Engineer: The target is a YhcH/YjgK/YiaL family protein from Dysgonomonas: MTAFLVSSCNEKNVKDWTDKEVEVWLEQSEWNNIGIKPDSSIDKRFFVEQNIINPKSWKAALDFLEKGGFNEKELGRYDLADDGTYVNIEEYTTKDSSHFEAHRKFIDIQYLAKGKEYIRISSLDSVKKIVTEYSPDKDIEFFNKDEYTEHLLDGSNFIVLFPHQPHMPCMKADSNEHVRKVVVKIPFKEIK

The starting design is a 64-residue minibinder: MITKDELEEEFIRFFLDGETGDDPREVLTDPELAERLFAPDLTPEDREVLLEFLAERRKVYGIQ

Here is the predicted structure of the unmutated complex.
Amino acid sequence: MTAFLVSSCNEKNVKDWTDKEVEVWLEQSEWNNIGIKPDSSIDKRFFVEQNIINPKSWKAALDFLEKGGFNEKELGRYDLADDGTYVNIEEYTTKDSSHFEAHRKFIDIQYLAKGKEYIRISSLDSVKKIVTEYSPDKDIEFFNKDEYTEHLLDGSNFIVLFPHQPHMPCMKADSNEHVRKVVVKIPFKEIK
Amino acid sequence: MITKDELEEEFIRFFLDGETGDDPREVLTDPELAERLFAPDLTPEDREVLLEFLAERRKVYGIQ
């Protein structure tokens, strides 16, 4: 109920909101009330913008994450909304090296139900060395980058990755470890 | 020669990291489809490794 007070009292686009207005919206939303913590790496303004423009799919995604029970679910794909929002649940062993990837059509929400891993996050505004050109049918491109930050997933938090955030997931933390990962894919809605 | 670890990396790149139209459960039970999607350049030896990987991955999924 109170989650929309800033939005209803303030008709300007979120891009023009102050940082405080963004924080107030988030404090009144589901953002920090689903039992797992939003990671500090999340682009809060983009999160607010996408939640406002596509509230049904974001609610479906966050409700799914709040419900939990991921270690008892069968691996594979589950559809969450009729706009192409879905989740993949997979198991794998974390790795020593990989490539950065980026998506253009979908936003990732990444959560680890079992084990821990690092995700490296970089930006599109630095030089990249292309490994695989963007594939529209797979919504992915691969490249190498020298500059990045590292962010831990350990079951206490979730990370959200927008199209402007290239990332290298599945990286070992302490050792190559078996993990169970949940990745929600939500269609990115362009804002004019 | 391809390894099972490399096949797992390719599998995860296709079905977790990227968006594909294919259902991983269907791919795990169709070796020809799996070969086309994430195991290019197979030798006869590599095909045996692929079949073993698929069988092991099916066990992880709880399917035959």

Where do they meet?

Analyst: All structures and binding outcomes here are computed predictions, not measurements. The site is a set of target strands and loops; its residues are numbered 74 and above, so lower numbers always mean the binder.

The binder's first helix lays Glu8, Ile12 and Leu16 against Tyr92, with Leu16 also reaching Asn88, Glu90, Lys181 and Val183. The following loop meets Arg77, Tyr86, Phe106 and Lys138. Arg25 pairs with Glu74, while Arg57 and Tyr61 hold Glu90.

Engineer: Is Glu19 to Asn a neutral change for binding?

Analyst: Yes, it is predicted to be neutral. This loop residue trades a salt bridge with Arg77 for a hydrogen bond to Tyr86, keeping its packing and its backbone bond to Lys138. The exchange may simply balance out. The starting design remains the current lead.

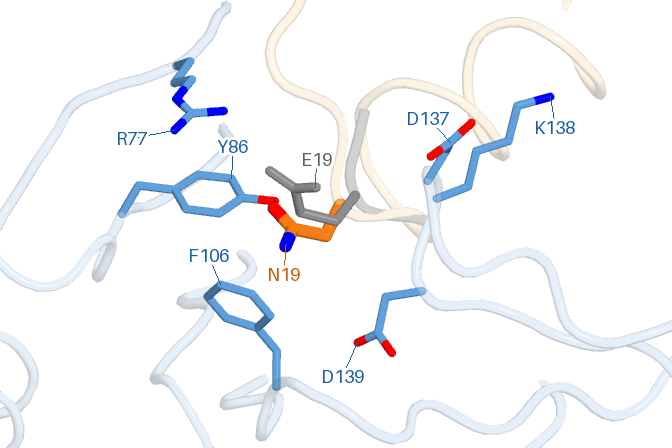
Glu19 to Asn near target Arg77, Tyr86 and Phe106, with the old side chain gray, the new one orange and target residues blue. Throughout, dashed lines are the polar contacts of just the one model drawn; some don't hold up in repeat predictions, and the text doesn't count them.

Engineer: My colleague thinks the Glu9 to Arg mutant binds more poorly than the current lead. Is that true?

Analyst: No, predicted binding is comparable, and Glu9 stays. Glutamate rests against Lys95, whereas arginine only grazes it. Binder Asp5 picks up a salt bridge to that lysine, which may compensate.

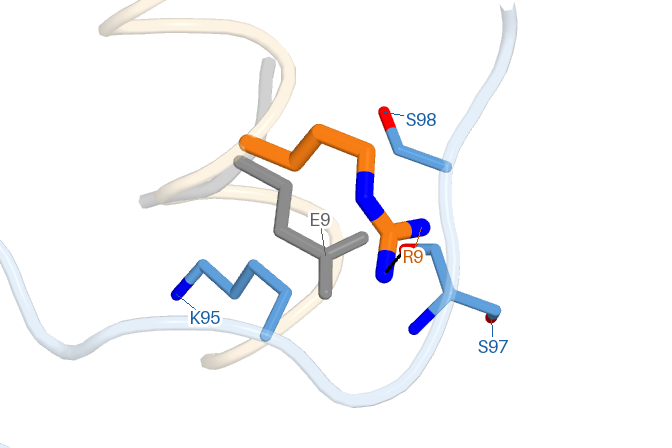
Glu9 to Arg beside target Lys95, Ser97 and Ser98.

Engineer: Consider Glu8 to Tyr, Glu9 to Arg and Val60 to Arg together. Do they raise, lower or preserve binding?

Analyst: They lower predicted binding sharply. In the lead, Glu8 lies against Tyr92 and hydrogen-bonds to the Thr93 backbone. The mutant cannot be placed reliably, so its contacts offer no explanation. Arg9 is tolerated alone, which casts suspicion on the other changes or the combination.

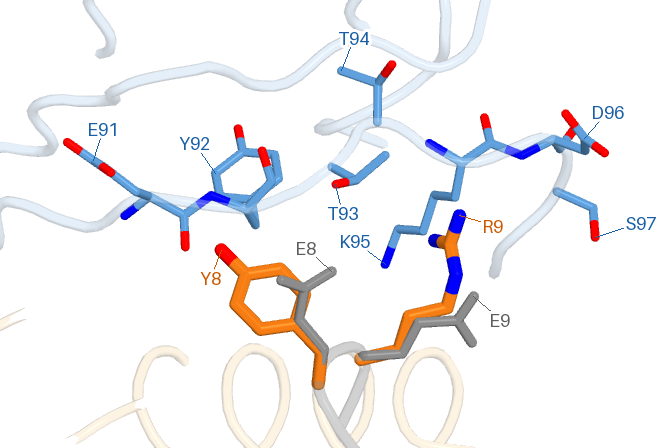
Glu8 to Tyr and Glu9 to Arg, overlaid on the earlier design's pose near target Tyr92, Thr93 and Lys95.

Engineer: If Glu8 to Trp were the only difference from the current lead, would binding stay the same?

Analyst: No, it is expected to decrease. Tryptophan touches Tyr92, Lys95 and Cys170 but gives up the hydrogen bond to Thr93. The extra surface apparently does not repay the loss of that polar anchor.

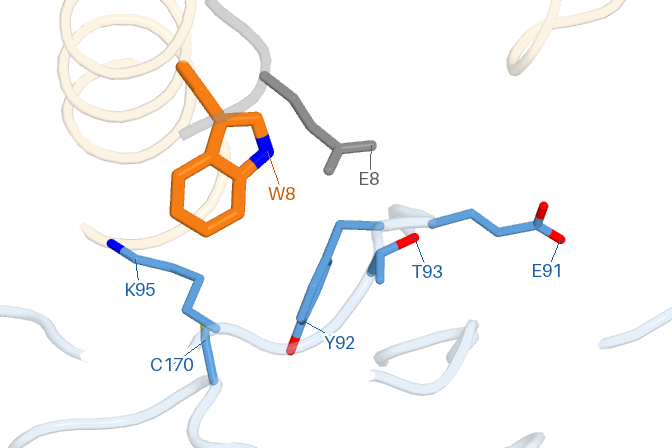
Glu8 to Trp among target Tyr92, Thr93, Lys95 and Cys170.

Engineer: Is Arg25 to Thr neutral?

Analyst: No, it is modelled as detrimental. From the second helix, arginine forms a salt bridge with Glu74 and a hydrogen bond to the Leu75 backbone. Threonine makes no lasting contact, probably because it is too short to span the gap.

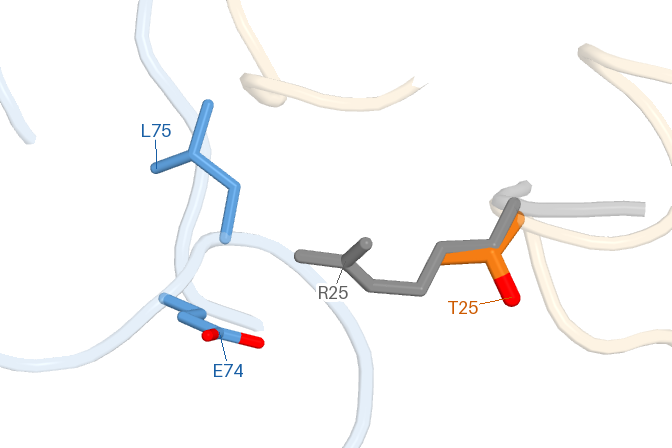
Arg25 to Thr opposite target Glu74 and Leu75.

Engineer: Does Leu16 to Phe weaken binding, as my colleague suspects?

Analyst: Yes, the prediction agrees with your colleague. Phenylalanine keeps all of leucine's neighbours and adds Ile89, so lost contacts don't explain it. Perhaps a rigid ring fits against these strands less comfortably than a smaller, branched chain.

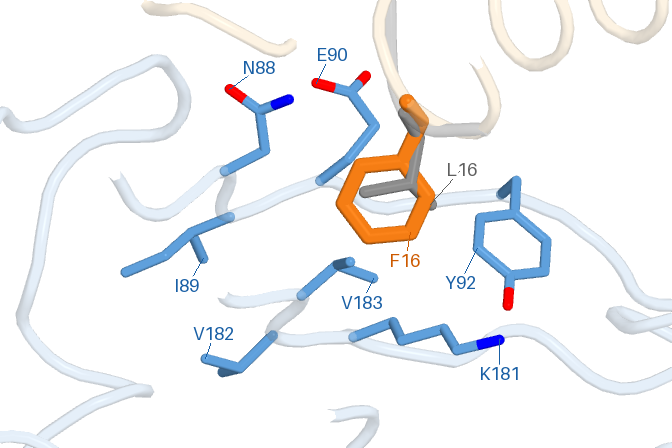
Leu16 to Phe against target Asn88, Ile89, Glu90, Tyr92 and Val183.

Engineer: Take Arg13 to His. Does it raise, lower or preserve binding?

Analyst: It preserves predicted binding. Either side chain leans on Phe142 from the first helix, suggesting that this contact needs packing more than a full positive charge. The starting design is still the current lead.

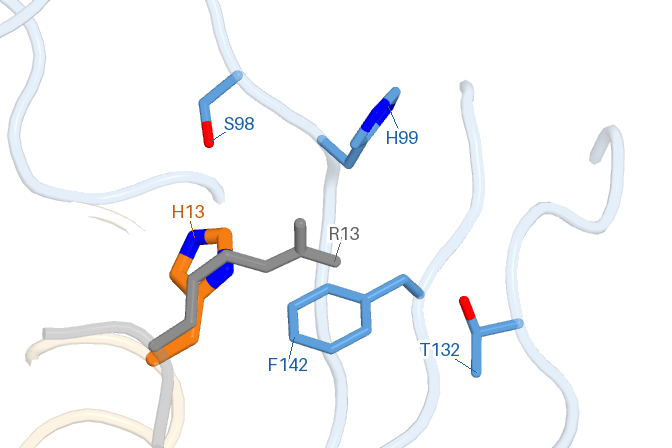
Arg13 to His near target Phe142 and His99.

Engineer: With Gly18 to Ala as the only difference, would binding remain the same?

Analyst: No, it is predicted to increase. Glycine only skims the target, while alanine's methyl group settles against Lys138 and Ile140. It plausibly fills a small gap and restrains the loop. The gain comes despite Glu19 losing its salt bridge to Arg77, and this mutant becomes the current lead.

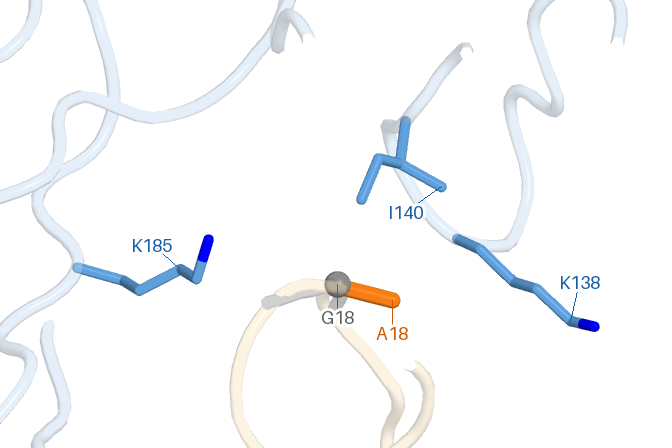
Gly18 to Ala beside target Lys138, Ile140 and Lys185.

Engineer: Is Glu19 to Ser neutral in that setting?

Analyst: No, it is computed to be beneficial. Serine retains the Phe106 contact and the backbone bond to Lys138, leaves Tyr86, and adds hydrogen bonds to Asp139 and Lys185. A short hydroxyl can both donate and accept, which likely suits this acid and base pair better than a long carboxylate. The current lead now carries Ala18 and Ser19.

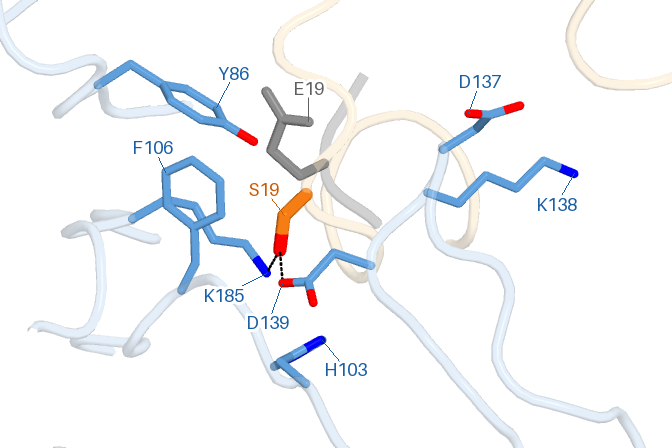
Glu19 to Ser among target Phe106, Lys138, Asp139 and Lys185.

Engineer: My colleague expects Ala18 to Met to bind more poorly than that lead. What is your opinion?

Analyst: Modelled binding is comparable. Methionine keeps alanine's contacts and extends to Phe142, but Ser19 loses its hydrogen bond to Asp139, and Asp17 its backbone bond to His103. Gains and losses seem to cancel, so Ala18 stays.

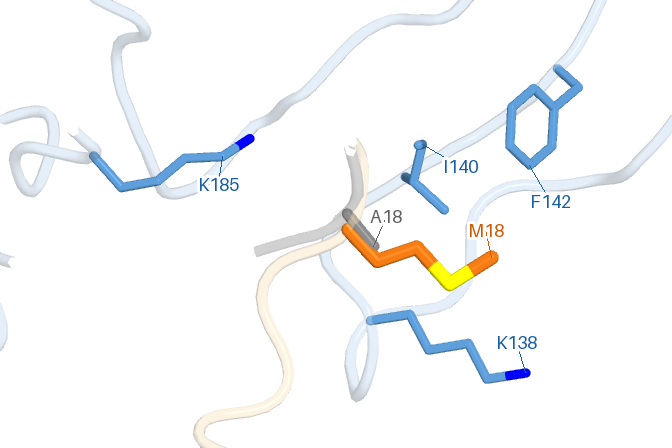
Ala18 to Met near target Lys138, Ile140 and Phe142.

Engineer: Consider Ala18 to Gln. Does binding rise, fall or hold?

Analyst: It falls in the prediction. Glutamine touches Lys138 and Ile140 as alanine does, without methionine's Phe142 contact, and Ser19 loses its hydrogen bond to Lys185. The polar amide may disturb the loop while offering little in return.

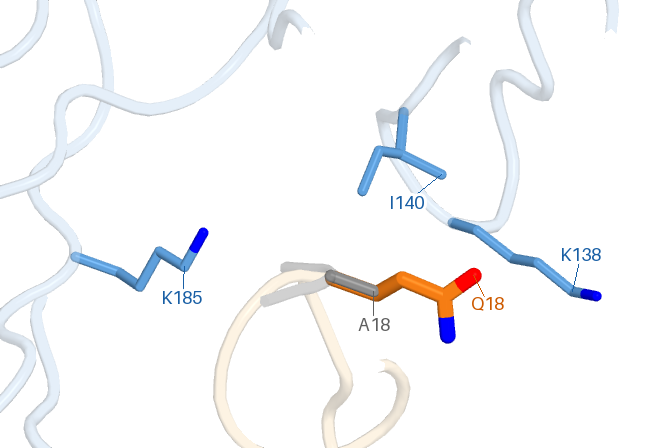
Ala18 to Gln beside target Lys138, Ile140 and Lys185.

Engineer: If Ser19 to Pro, Thr20 to Arg and Leu51 to Ala were the only differences, would binding be unchanged?

Analyst: No, a large decrease is predicted. Proline has neither a hydroxyl nor a backbone NH, and serine's hydrogen bonds disappear. Arg20 gives up threonine's contact with Lys138 and merely brushes Arg77 and Tyr86. Position 51 has no stable target contact either way, though it could affect the fold. The blame cannot be assigned to one change.

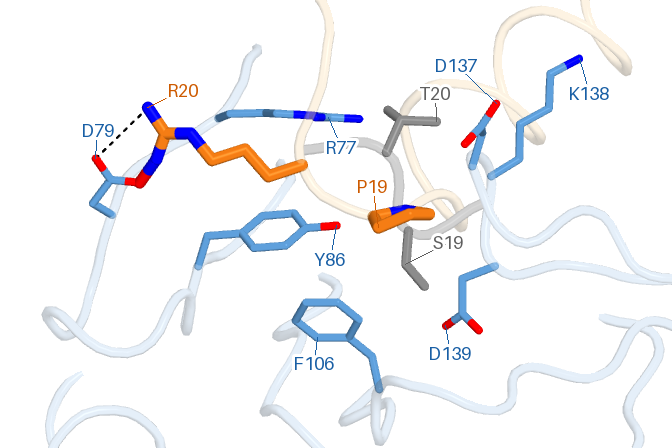
Ser19 to Pro and Thr20 to Arg near target Arg77, Tyr86, Lys138 and Asp139.

Engineer: Is Ala18 to Val a neutral change?

Analyst: No, it is predicted to be detrimental. Valine still meets Lys138 and Ile140, but binder Phe14 and Thr20 both come away from Lys138. Branching so close to the backbone may crowd a spot that flexible methionine can tolerate.

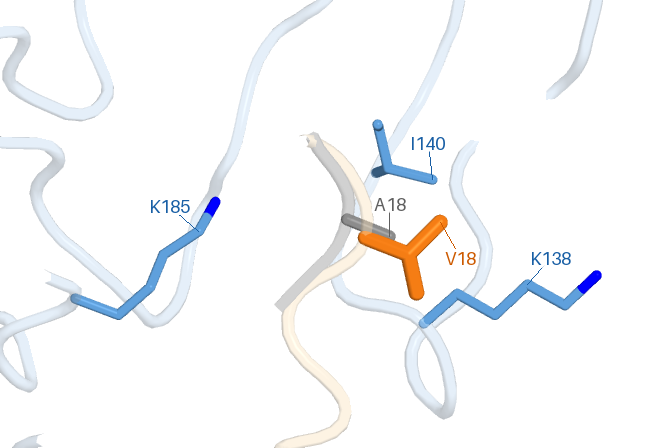
Ala18 to Val against target Lys138 and Ile140.

Engineer: Is my colleague right that combining Phe14 to Arg, Leu16 to Phe and Ser19 to Leu weakens binding?

Analyst: Yes, predicted binding is far poorer, with no dependable placement from which to read contacts. Phe16 is already unfavourable alone. In addition, Leu19 cannot make serine's side-chain hydrogen bonds, and Arg14 would bring positive charge near Lys138. Any of these could contribute.

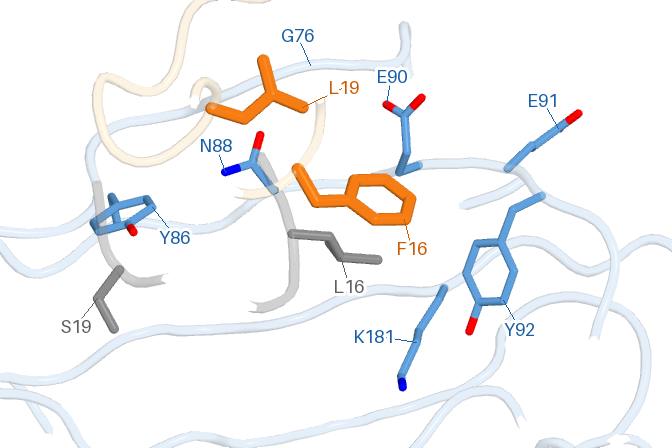
Leu16 to Phe and Ser19 to Leu, overlaid on the earlier design's pose near target Tyr86, Asn88, Glu90 and Tyr92.

Engineer: Does Phe11 to Asn raise, lower or preserve binding?

Analyst: It greatly lowers computed binding. In the current lead, Phe11 rests on Glu90; asparagine makes no persistent contact. Ile12 also leaves Glu90, and Glu8 loses both Tyr92 and Thr93. These wider losses suggest that the ring helps seat the first helix.

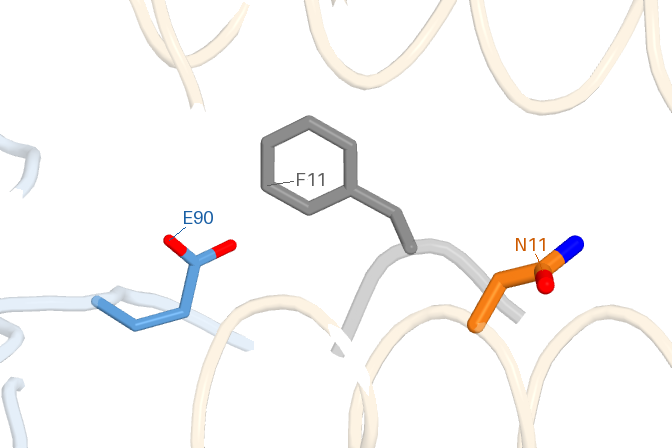
Phe11 to Asn beside target Glu90.

Engineer: If only Glu10 to Leu, Asp22 to Ala and Val60 to Leu separated a mutant from the current lead, would binding stay the same?

Analyst: No, it is expected to increase, and all three pass into the current lead. The contacts don't show why. Before and after, position 10 has no settled target contact, 22 just grazes Arg77, and 60 grazes Leu75 and Glu91. Reduced negative charge or steadier helices might help, but no single change can take the credit.

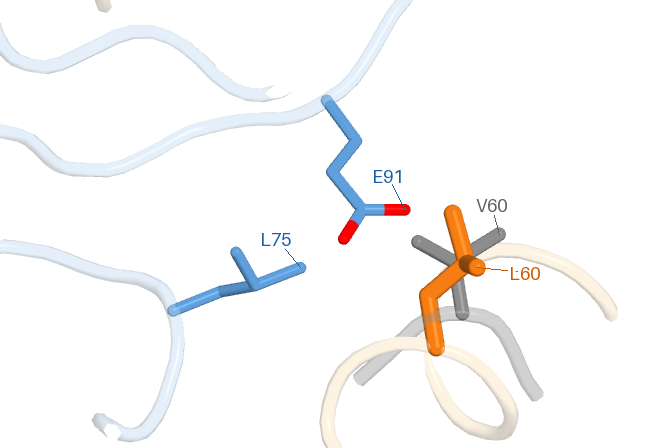
Val60 to Leu near target Leu75 and Glu91.

Engineer: Is it neutral to combine Phe14 to Tyr, Ala18 to Pro and Ala22 to Asp?

Analyst: No, it is modelled as strongly detrimental. Tyr14 and Pro18 keep their predecessors' partners, while Asp22 has no stable contact. Elsewhere, Phe11 leaves Glu90, Leu16 leaves Asn88, and Gly21 loses a backbone bond to Arg77. Proline might distort the loop, but its effect is not isolated.

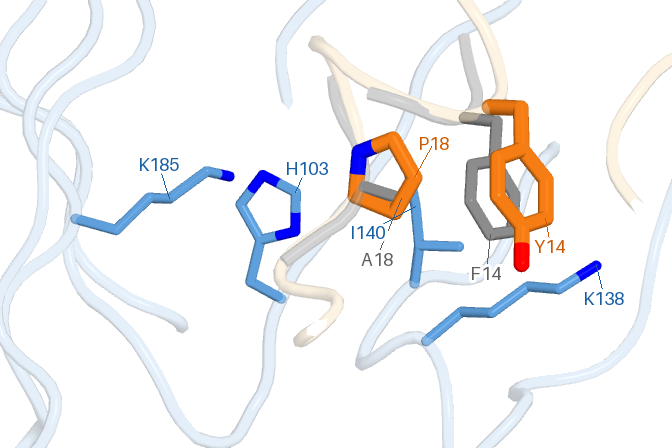
Ala18 to Pro and Phe14 to Tyr near target His103, Lys138 and Ile140.

Engineer: Which design is best overall?

Analyst: The one carrying Glu10 to Leu, Gly18 to Ala, Glu19 to Ser, Asp22 to Ala and Val60 to Leu. It is predicted to bind far better than the start, with a confidently modelled interface. Its sequence is: MITKDELEELFIRFFLDASTGADPREVLTDPELAERLFAPDLTPEDREVLLEFLAERRKLYGIQ

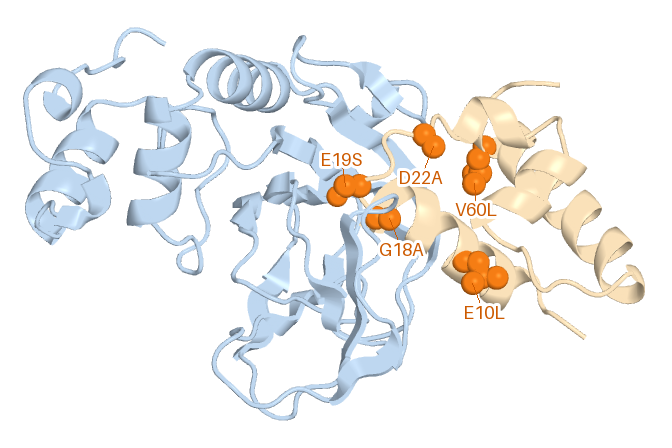
The final complex, with the target pale blue, the binder pale orange and side chains that differ from the start as orange spheres.

Engineer: What does this target want from a binder?

Analyst: The predictions favor a helix that lays hydrophobic Phe11, Ile12 and Leu16 across the strand bearing Glu90 and Tyr92, with Glu8 bonding to the Thr93 backbone. In the loop, they favor a small nonpolar alanine at 18 against Lys138 and Ile140, and serine's hydroxyl at 19 between Asp139 and Lys185. Position 25 favors arginine's long reach to the Leu75 backbone. Arg57 and Tyr61 supply polar partners for Glu90, though neither is varied here.

Positions 9 and 13 tolerate the single substitutions tried, and Leu10, Ala22 and Leu60 are favored as a group. The predictions argue against bulky aromatics at 8 or 16, short polar residues at 11 or 25, and valine or glutamine at 18. Proline at 18 or 19 also deserves caution, although that evidence comes only from combined changes.